# Editing an antibody Fv against a Roadblock/LAMTOR2 domain protein

The target, a Roadblock/LAMTOR2 domain-containing protein from Rhodobacterales: MVVDELNTLRDSVSGCQMVAFADLSAHMILVTDSKTSHPREVLDDLCDEAATLLGRRGVPALGETPSNTAVWATQASLRVFLRAPGEPNDVLCCVCAPNVNVGRLVAKASACLDRISNG

The starting antibody Fv, numbered sequentially along each chain: VH: EVQLVESGGGLVQPGGSLRLSCAASGYIFSSYAIHWVRQAPGKGLEWVARVDPEDGDTSYNQKFKGRFTLSVDNSKNTAYLQMNSLRAEDTAVYYCARMTMAWWGQGTLVTVSS VL: DIQMTQSPSSLSASVGDRVTITCRSSQSIEKLRGIYLLHWYQQKPGKAPKLLIYTASNLESGVPSRFSGSGSGTDFTLTISSLQPEDFATYFCSQALSDSYTFGQGTKVEIK

The target's site combined hydrophobic strand residues (F21, M28, L30, V31), acidic residues (D23, D44, D48, D90) and arginines (R40, R56, R57), with H27 in a strand and both termini nearby. Below, binder residues are marked heavy-chain or light-chain, and unmarked residues belong to the target. All structures and binding effects were computed, not measured.

## The light chain and the target's strands

The first edit was I to P at light-chain position 35, in CDR-L1, where the isoleucine lay against V2, L30 and V31. According to the prediction, this made the binder worse at holding the target. The variant could not be placed reliably. Proline probably covered that hydrophobic patch poorly or bent the loop.

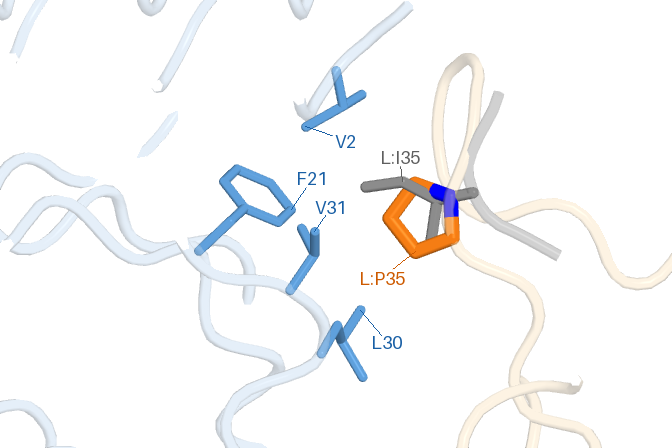
Light-chain I35P beside V2, F21, L30 and V31, with the old side chain gray, the new one orange and target residues blue. In every panel, a dashed line is a polar contact in that particular model; the text goes by what most predictions agree on, which may be fewer bonds.

S to G at light-chain position 61 removed a CDR-L2 side chain that only grazed H38, P39 and R40. The predicted hold stayed about as it was in the current lead. Glycine still brushed H38, and the serine had apparently contributed little.

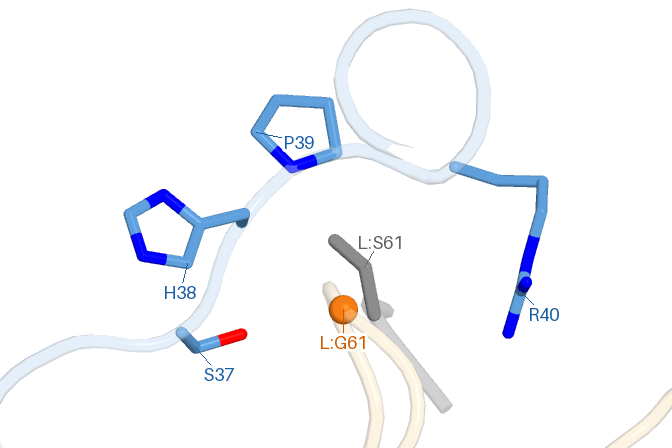
Light-chain S61G near S37, H38, P39 and R40.

Y to R at light-chain position 54 replaced a framework tyrosine resting on M28. For this variant, the computed strength of binding shrank. No dependable pose emerged. An aromatic ring plausibly suited methionine better than a charged group did, especially with the positive R40 nearby.

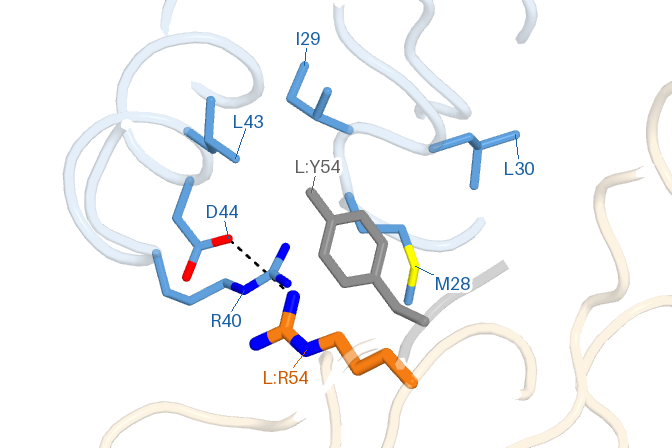
Light-chain Y54R with M28, I29, L30, R40, L43 and D44.

K to H at light-chain position 31 changed a CDR-L1 lysine that touched D23 and L30 and formed salt bridges with D23 and D90. The binder was predicted to be worse at holding the target, and its placement was uncertain. Histidine, shorter and mostly neutral, was probably a poor partner for the aspartates.

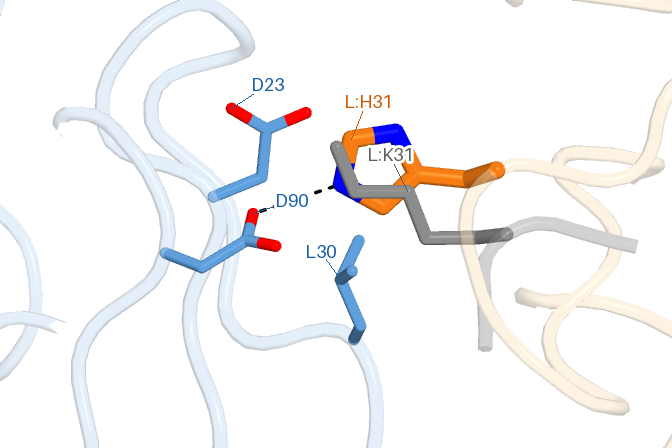
Light-chain K31H facing D23, L30 and D90.

K to R at light-chain position 31 altered the same lysine beside D23, L30 and D90. This left the modelled hold tighter, and the variant became the current lead. Arginine kept the same partners, so the contacts alone did not explain the gain. Its broad, positively charged guanidinium group may have met the carboxylates with better geometry.

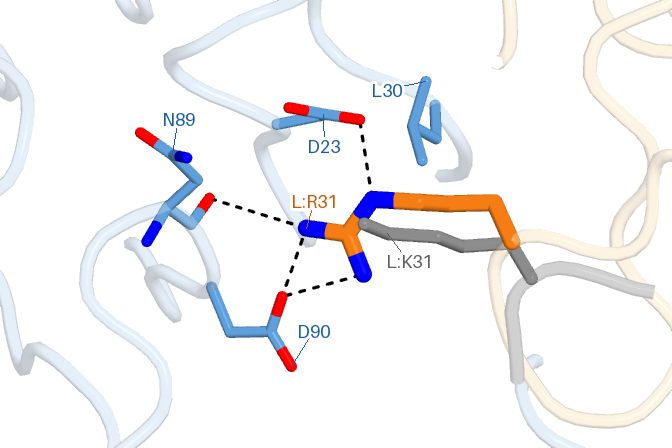
Light-chain K31R with D23, L30, N89 and D90.

The next variant paired R to H at light-chain position 31 with L to I at light-chain position 37. The arginine had bridged D23 and D90, and both old residues had touched L30. Predicted binding strength fell sharply, with no trustworthy pose. Histidine had already been unfavorable alone, so lost charge was a likely contributor, while the isoleucine's effect remained unknown.

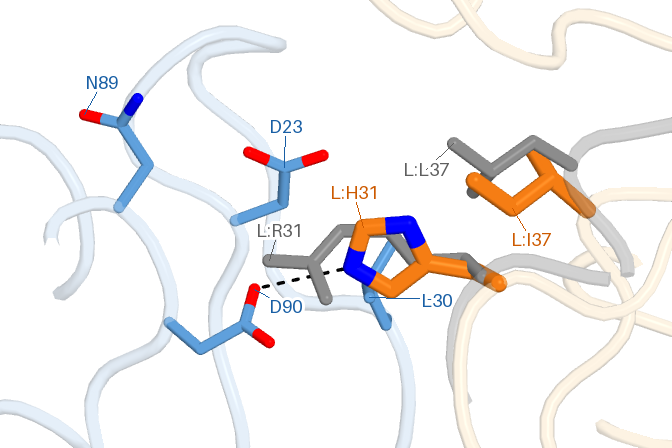
Light-chain R31H and L37I near D23, L30, N89 and D90.

R to N at light-chain position 33 changed a CDR-L1 residue that lay against the C-terminal G119 and hydrogen-bonded to its backbone. By the prediction, the binder was about as good at holding the target as before. Asparagine merely skimmed M1, V2 and G119, while heavy-chain Y32 gained contact with H27. The arginine's grip on the terminus seemed dispensable, but the current lead stayed unchanged.

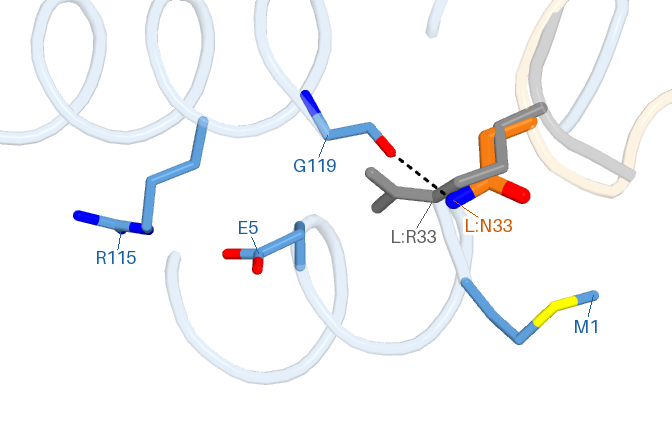
Light-chain R33N among M1, E5, R115 and G119.

## Around H27 and the target's helices

M to E at heavy-chain position 99 replaced a CDR-H3 methionine that leaned on H27. The computed hold remained much like that of the current lead. Glutamate touched A26 instead and formed no salt bridge, which suggested that methionine offered nothing special here.

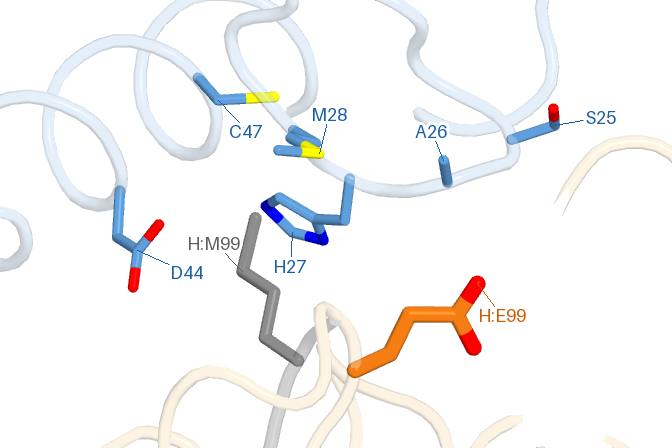
Heavy-chain M99E with S25, A26, H27, M28, D44 and C47.

S to L at heavy-chain position 31, in CDR-H1, came with T to F at heavy-chain position 100, in CDR-H3. The serine had hydrogen-bonded to D48, and the threonine had touched M28. Predicted binding strength grew, and both edits entered the current lead.

Leucine settled against H27 and D48, its backbone hydrogen-bonding to H27, while phenylalanine found no consistent partner. Heavy-chain Y32 left D44 to touch H27 and hydrogen-bond to D48. Light-chain S61 reached P39, although light-chain R31 and L37 lost close packing with D23 and L30, respectively. A better fit around H27 may have helped, but neither edit could be credited alone.

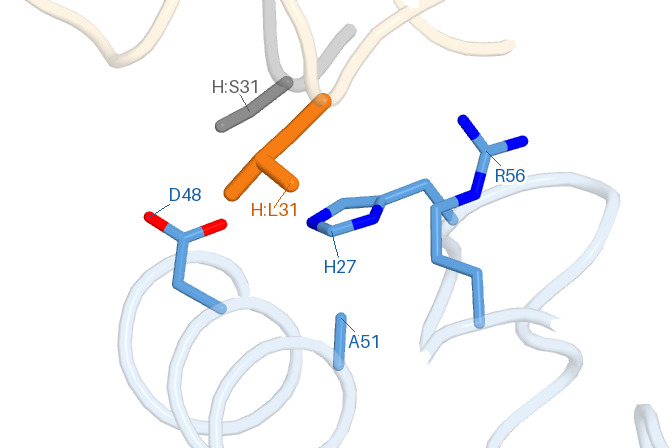
Heavy-chain S31L near H27, D48, A51 and R56, with the old binder laid onto the new pose.

R to K at heavy-chain position 98 was combined with E to I at light-chain position 60. The old residues had formed salt bridges with D44 and R40, respectively. According to the prediction, the binder became no better or worse overall. Lysine made no lasting contact, and isoleucine lay against R40 without the charge pairing. Light-chain L32 and L37 gained hydrophobic contacts, while heavy-chain W103 and light-chain T55 lost hydrogen bonds. Either these salt bridges were worth little or other shifts offset their loss.

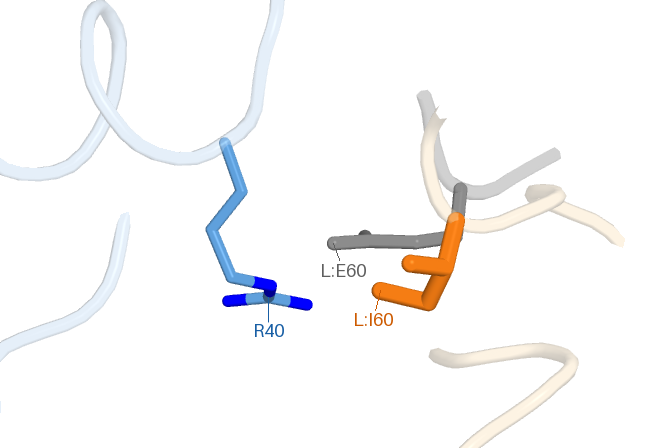
Light-chain E60I beside R40.

S to T at heavy-chain position 30 changed a CDR-H1 residue that hardly reached R56. This left the expected hold about as it was. Threonine was equally distant, so despite small contact shifts elsewhere, its extra methyl group probably had nothing to engage.

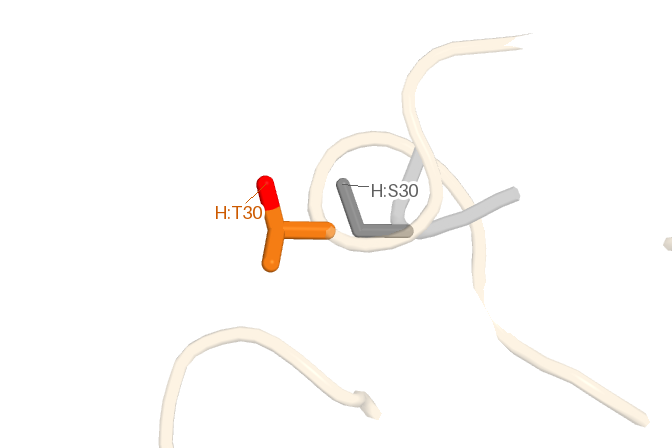
Heavy-chain S30T, with no target residue close enough to be drawn.

## CDR-L1 and the target's termini

R to W at light-chain position 33 replaced an arginine that, in the current lead, touched G119, hydrogen-bonded to the R115 backbone and made a backbone-to-backbone hydrogen bond with V2. The computed strength of binding largely persisted. Tryptophan rested on M1 and kept the V2 bond, which needed no particular side chain. Elsewhere, heavy-chain R98 and W103 lost their bonds to D44. Like the asparagine variant, this suggested a tolerant position.

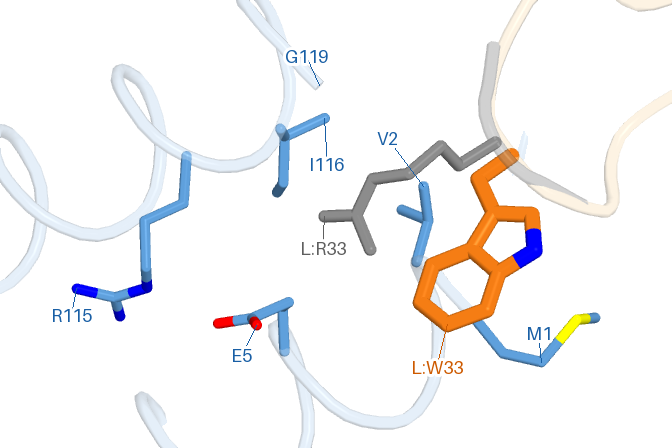
Light-chain R33W among M1, V2, E5, R115, I116 and G119.

R to K at light-chain position 31 was joined by L to S at light-chain position 32. The arginine had bridged D23 and D90, and the leucine had lain against F21. Together, the edits were predicted to make the binder worse at holding the target. Lysine kept the salt bridges, touched L30 and gained a backbone hydrogen bond to N118, but serine only grazed F21 and its neighbors. Lost hydrophobic cover may have mattered, although lysine had already trailed arginine and could have explained the decline itself.

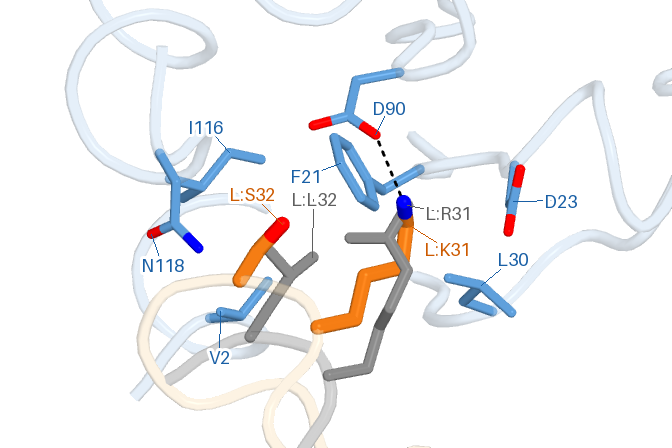
Light-chain R31K and L32S with V2, F21, D23, L30, D90, I116 and N118.

## The heavy-chain loops from A26 to R57

D to S at heavy-chain position 52 removed a CDR-H2 aspartate then paired with R56. The modelled hold stayed close to that of the current lead. Serine had no regular target contact. The salt bridge may have been too exposed to add much, or the nearby heavy-chain E54 and D55 may have supplied enough negative charge.

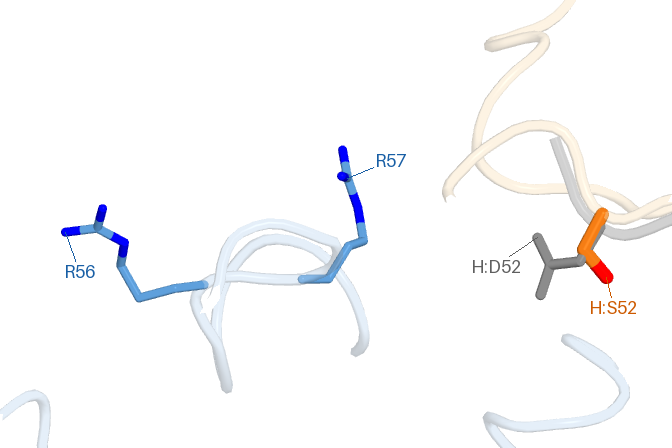
Heavy-chain D52S near R56 and R57.

L to Y at heavy-chain position 31 came with R to P at light-chain position 31. The leucine had sat against H27 and D48, and the arginine had paired with D23 and D90. For this variant, predicted binding strength dropped steeply, and no pose was convincing. Proline removed the positive charge and may have distorted CDR-L1, while tyrosine may have been too bulky. Their effects could not be separated.

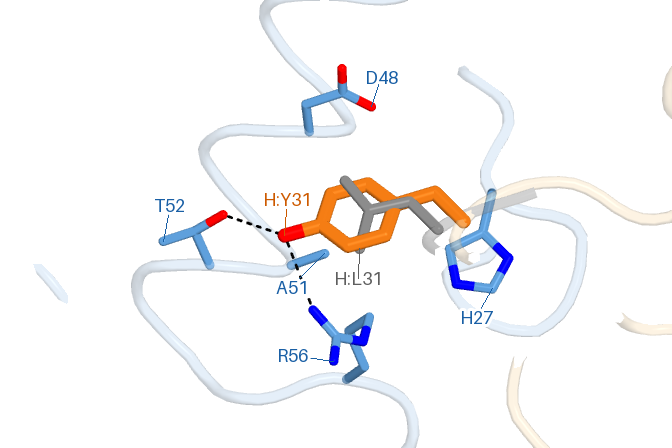
Heavy-chain L31Y with H27, D48, A51, T52 and R56.

M to G at heavy-chain position 99 removed the methionine side chain from beside H27. According to the prediction, this made the binder far better at holding the target, and the variant became the current lead. The contacts did not explain it: glycine only brushed A26, and heavy-chain W103 lost its hydrogen bond to D44. Since glutamate had made little difference, any long side chain may have crowded this spot, or glycine may have allowed CDR-H3 a more comfortable backbone shape.

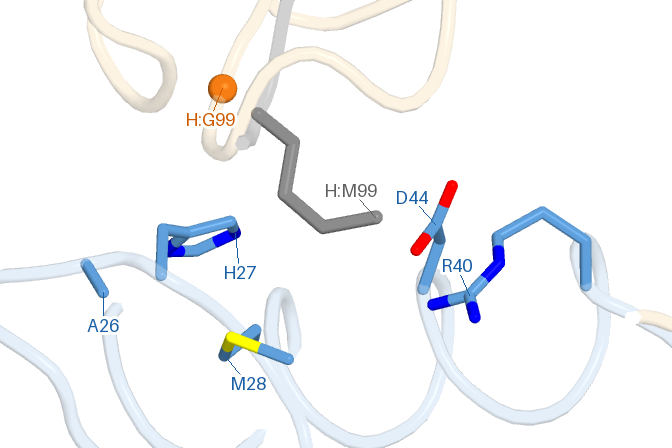
Heavy-chain M99G with A26, H27, M28, R40 and D44.

L to N at heavy-chain position 31 changed the leucine that touched H27 and D48 and made a backbone hydrogen bond to R56. This left the predicted hold looser than in the current lead. Asparagine still touched H27, made backbone hydrogen bonds to H27 and R56, and hydrogen-bonded to D48, while light-chain Y54 gained contact with M28. The new polar bonds probably did not repay the cost of shedding water and losing leucine's nonpolar surface.

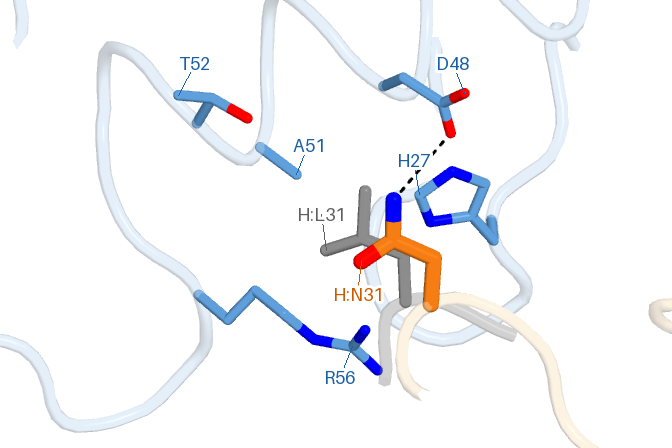
Heavy-chain L31N with H27, D48, A51, T52 and R56.

## What this target wants from a binder

The best design carried light-chain K31R and heavy-chain S31L, M99G and T100F. It was predicted to bind far better than the start, with a confidently modelled interface.

Its sequence: VH: EVQLVESGGGLVQPGGSLRLSCAASGYIFSLYAIHWVRQAPGKGLEWVARVDPEDGDTSYNQKFKGRFTLSVDNSKNTAYLQMNSLRAEDTAVYYCARGFMAWWGQGTLVTVSS VL: DIQMTQSPSSLSASVGDRVTITCRSSQSIERLRGIYLLHWYQQKPGKAPKLLIYTASNLESGVPSRFSGSGSGTDFTLTISSLQPEDFATYFCSQALSDSYTFGQGTKVEIK

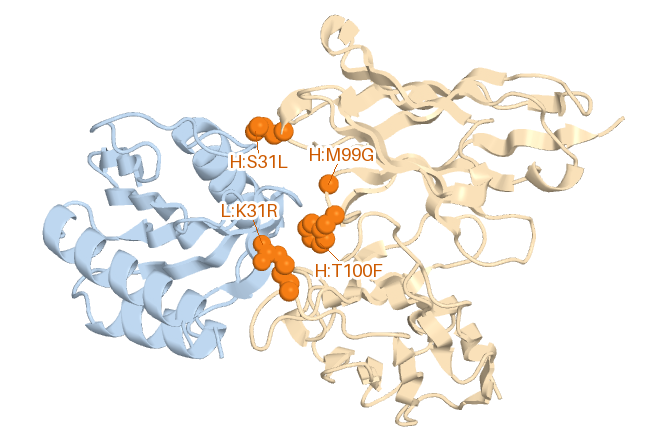
The whole final complex, with the target pale blue, the binder pale orange and side chains that differ from the start shown as orange spheres.

The predictions favored a long, positive side chain at light-chain position 31, facing D23 and D90, with arginine ahead of lysine. They also favored keeping light-chain I35 over V2, L30 and V31, and the aromatic light-chain Y54 near M28. Light-chain L32 covered V2 and F21, although it was never tested alone.

Near H27, the predictions favored glycine at heavy-chain position 99, the largest gain, and leucine over asparagine at heavy-chain position 31. Heavy-chain F100 finally lay against M28 and R40, but its own contribution was unresolved. Light-chain positions 33 and 61 and heavy-chain positions 30 and 52 tolerated the edits tried, as did heavy-chain 98 and light-chain 60 together, so a salt bridge did not always mark an essential residue.

The predictions argued against histidine opposite D23 and D90, proline at light-chain position 35, arginine at light-chain position 54, and trading the nonpolar contact beside H27 and D48 for extra hydrogen bonds.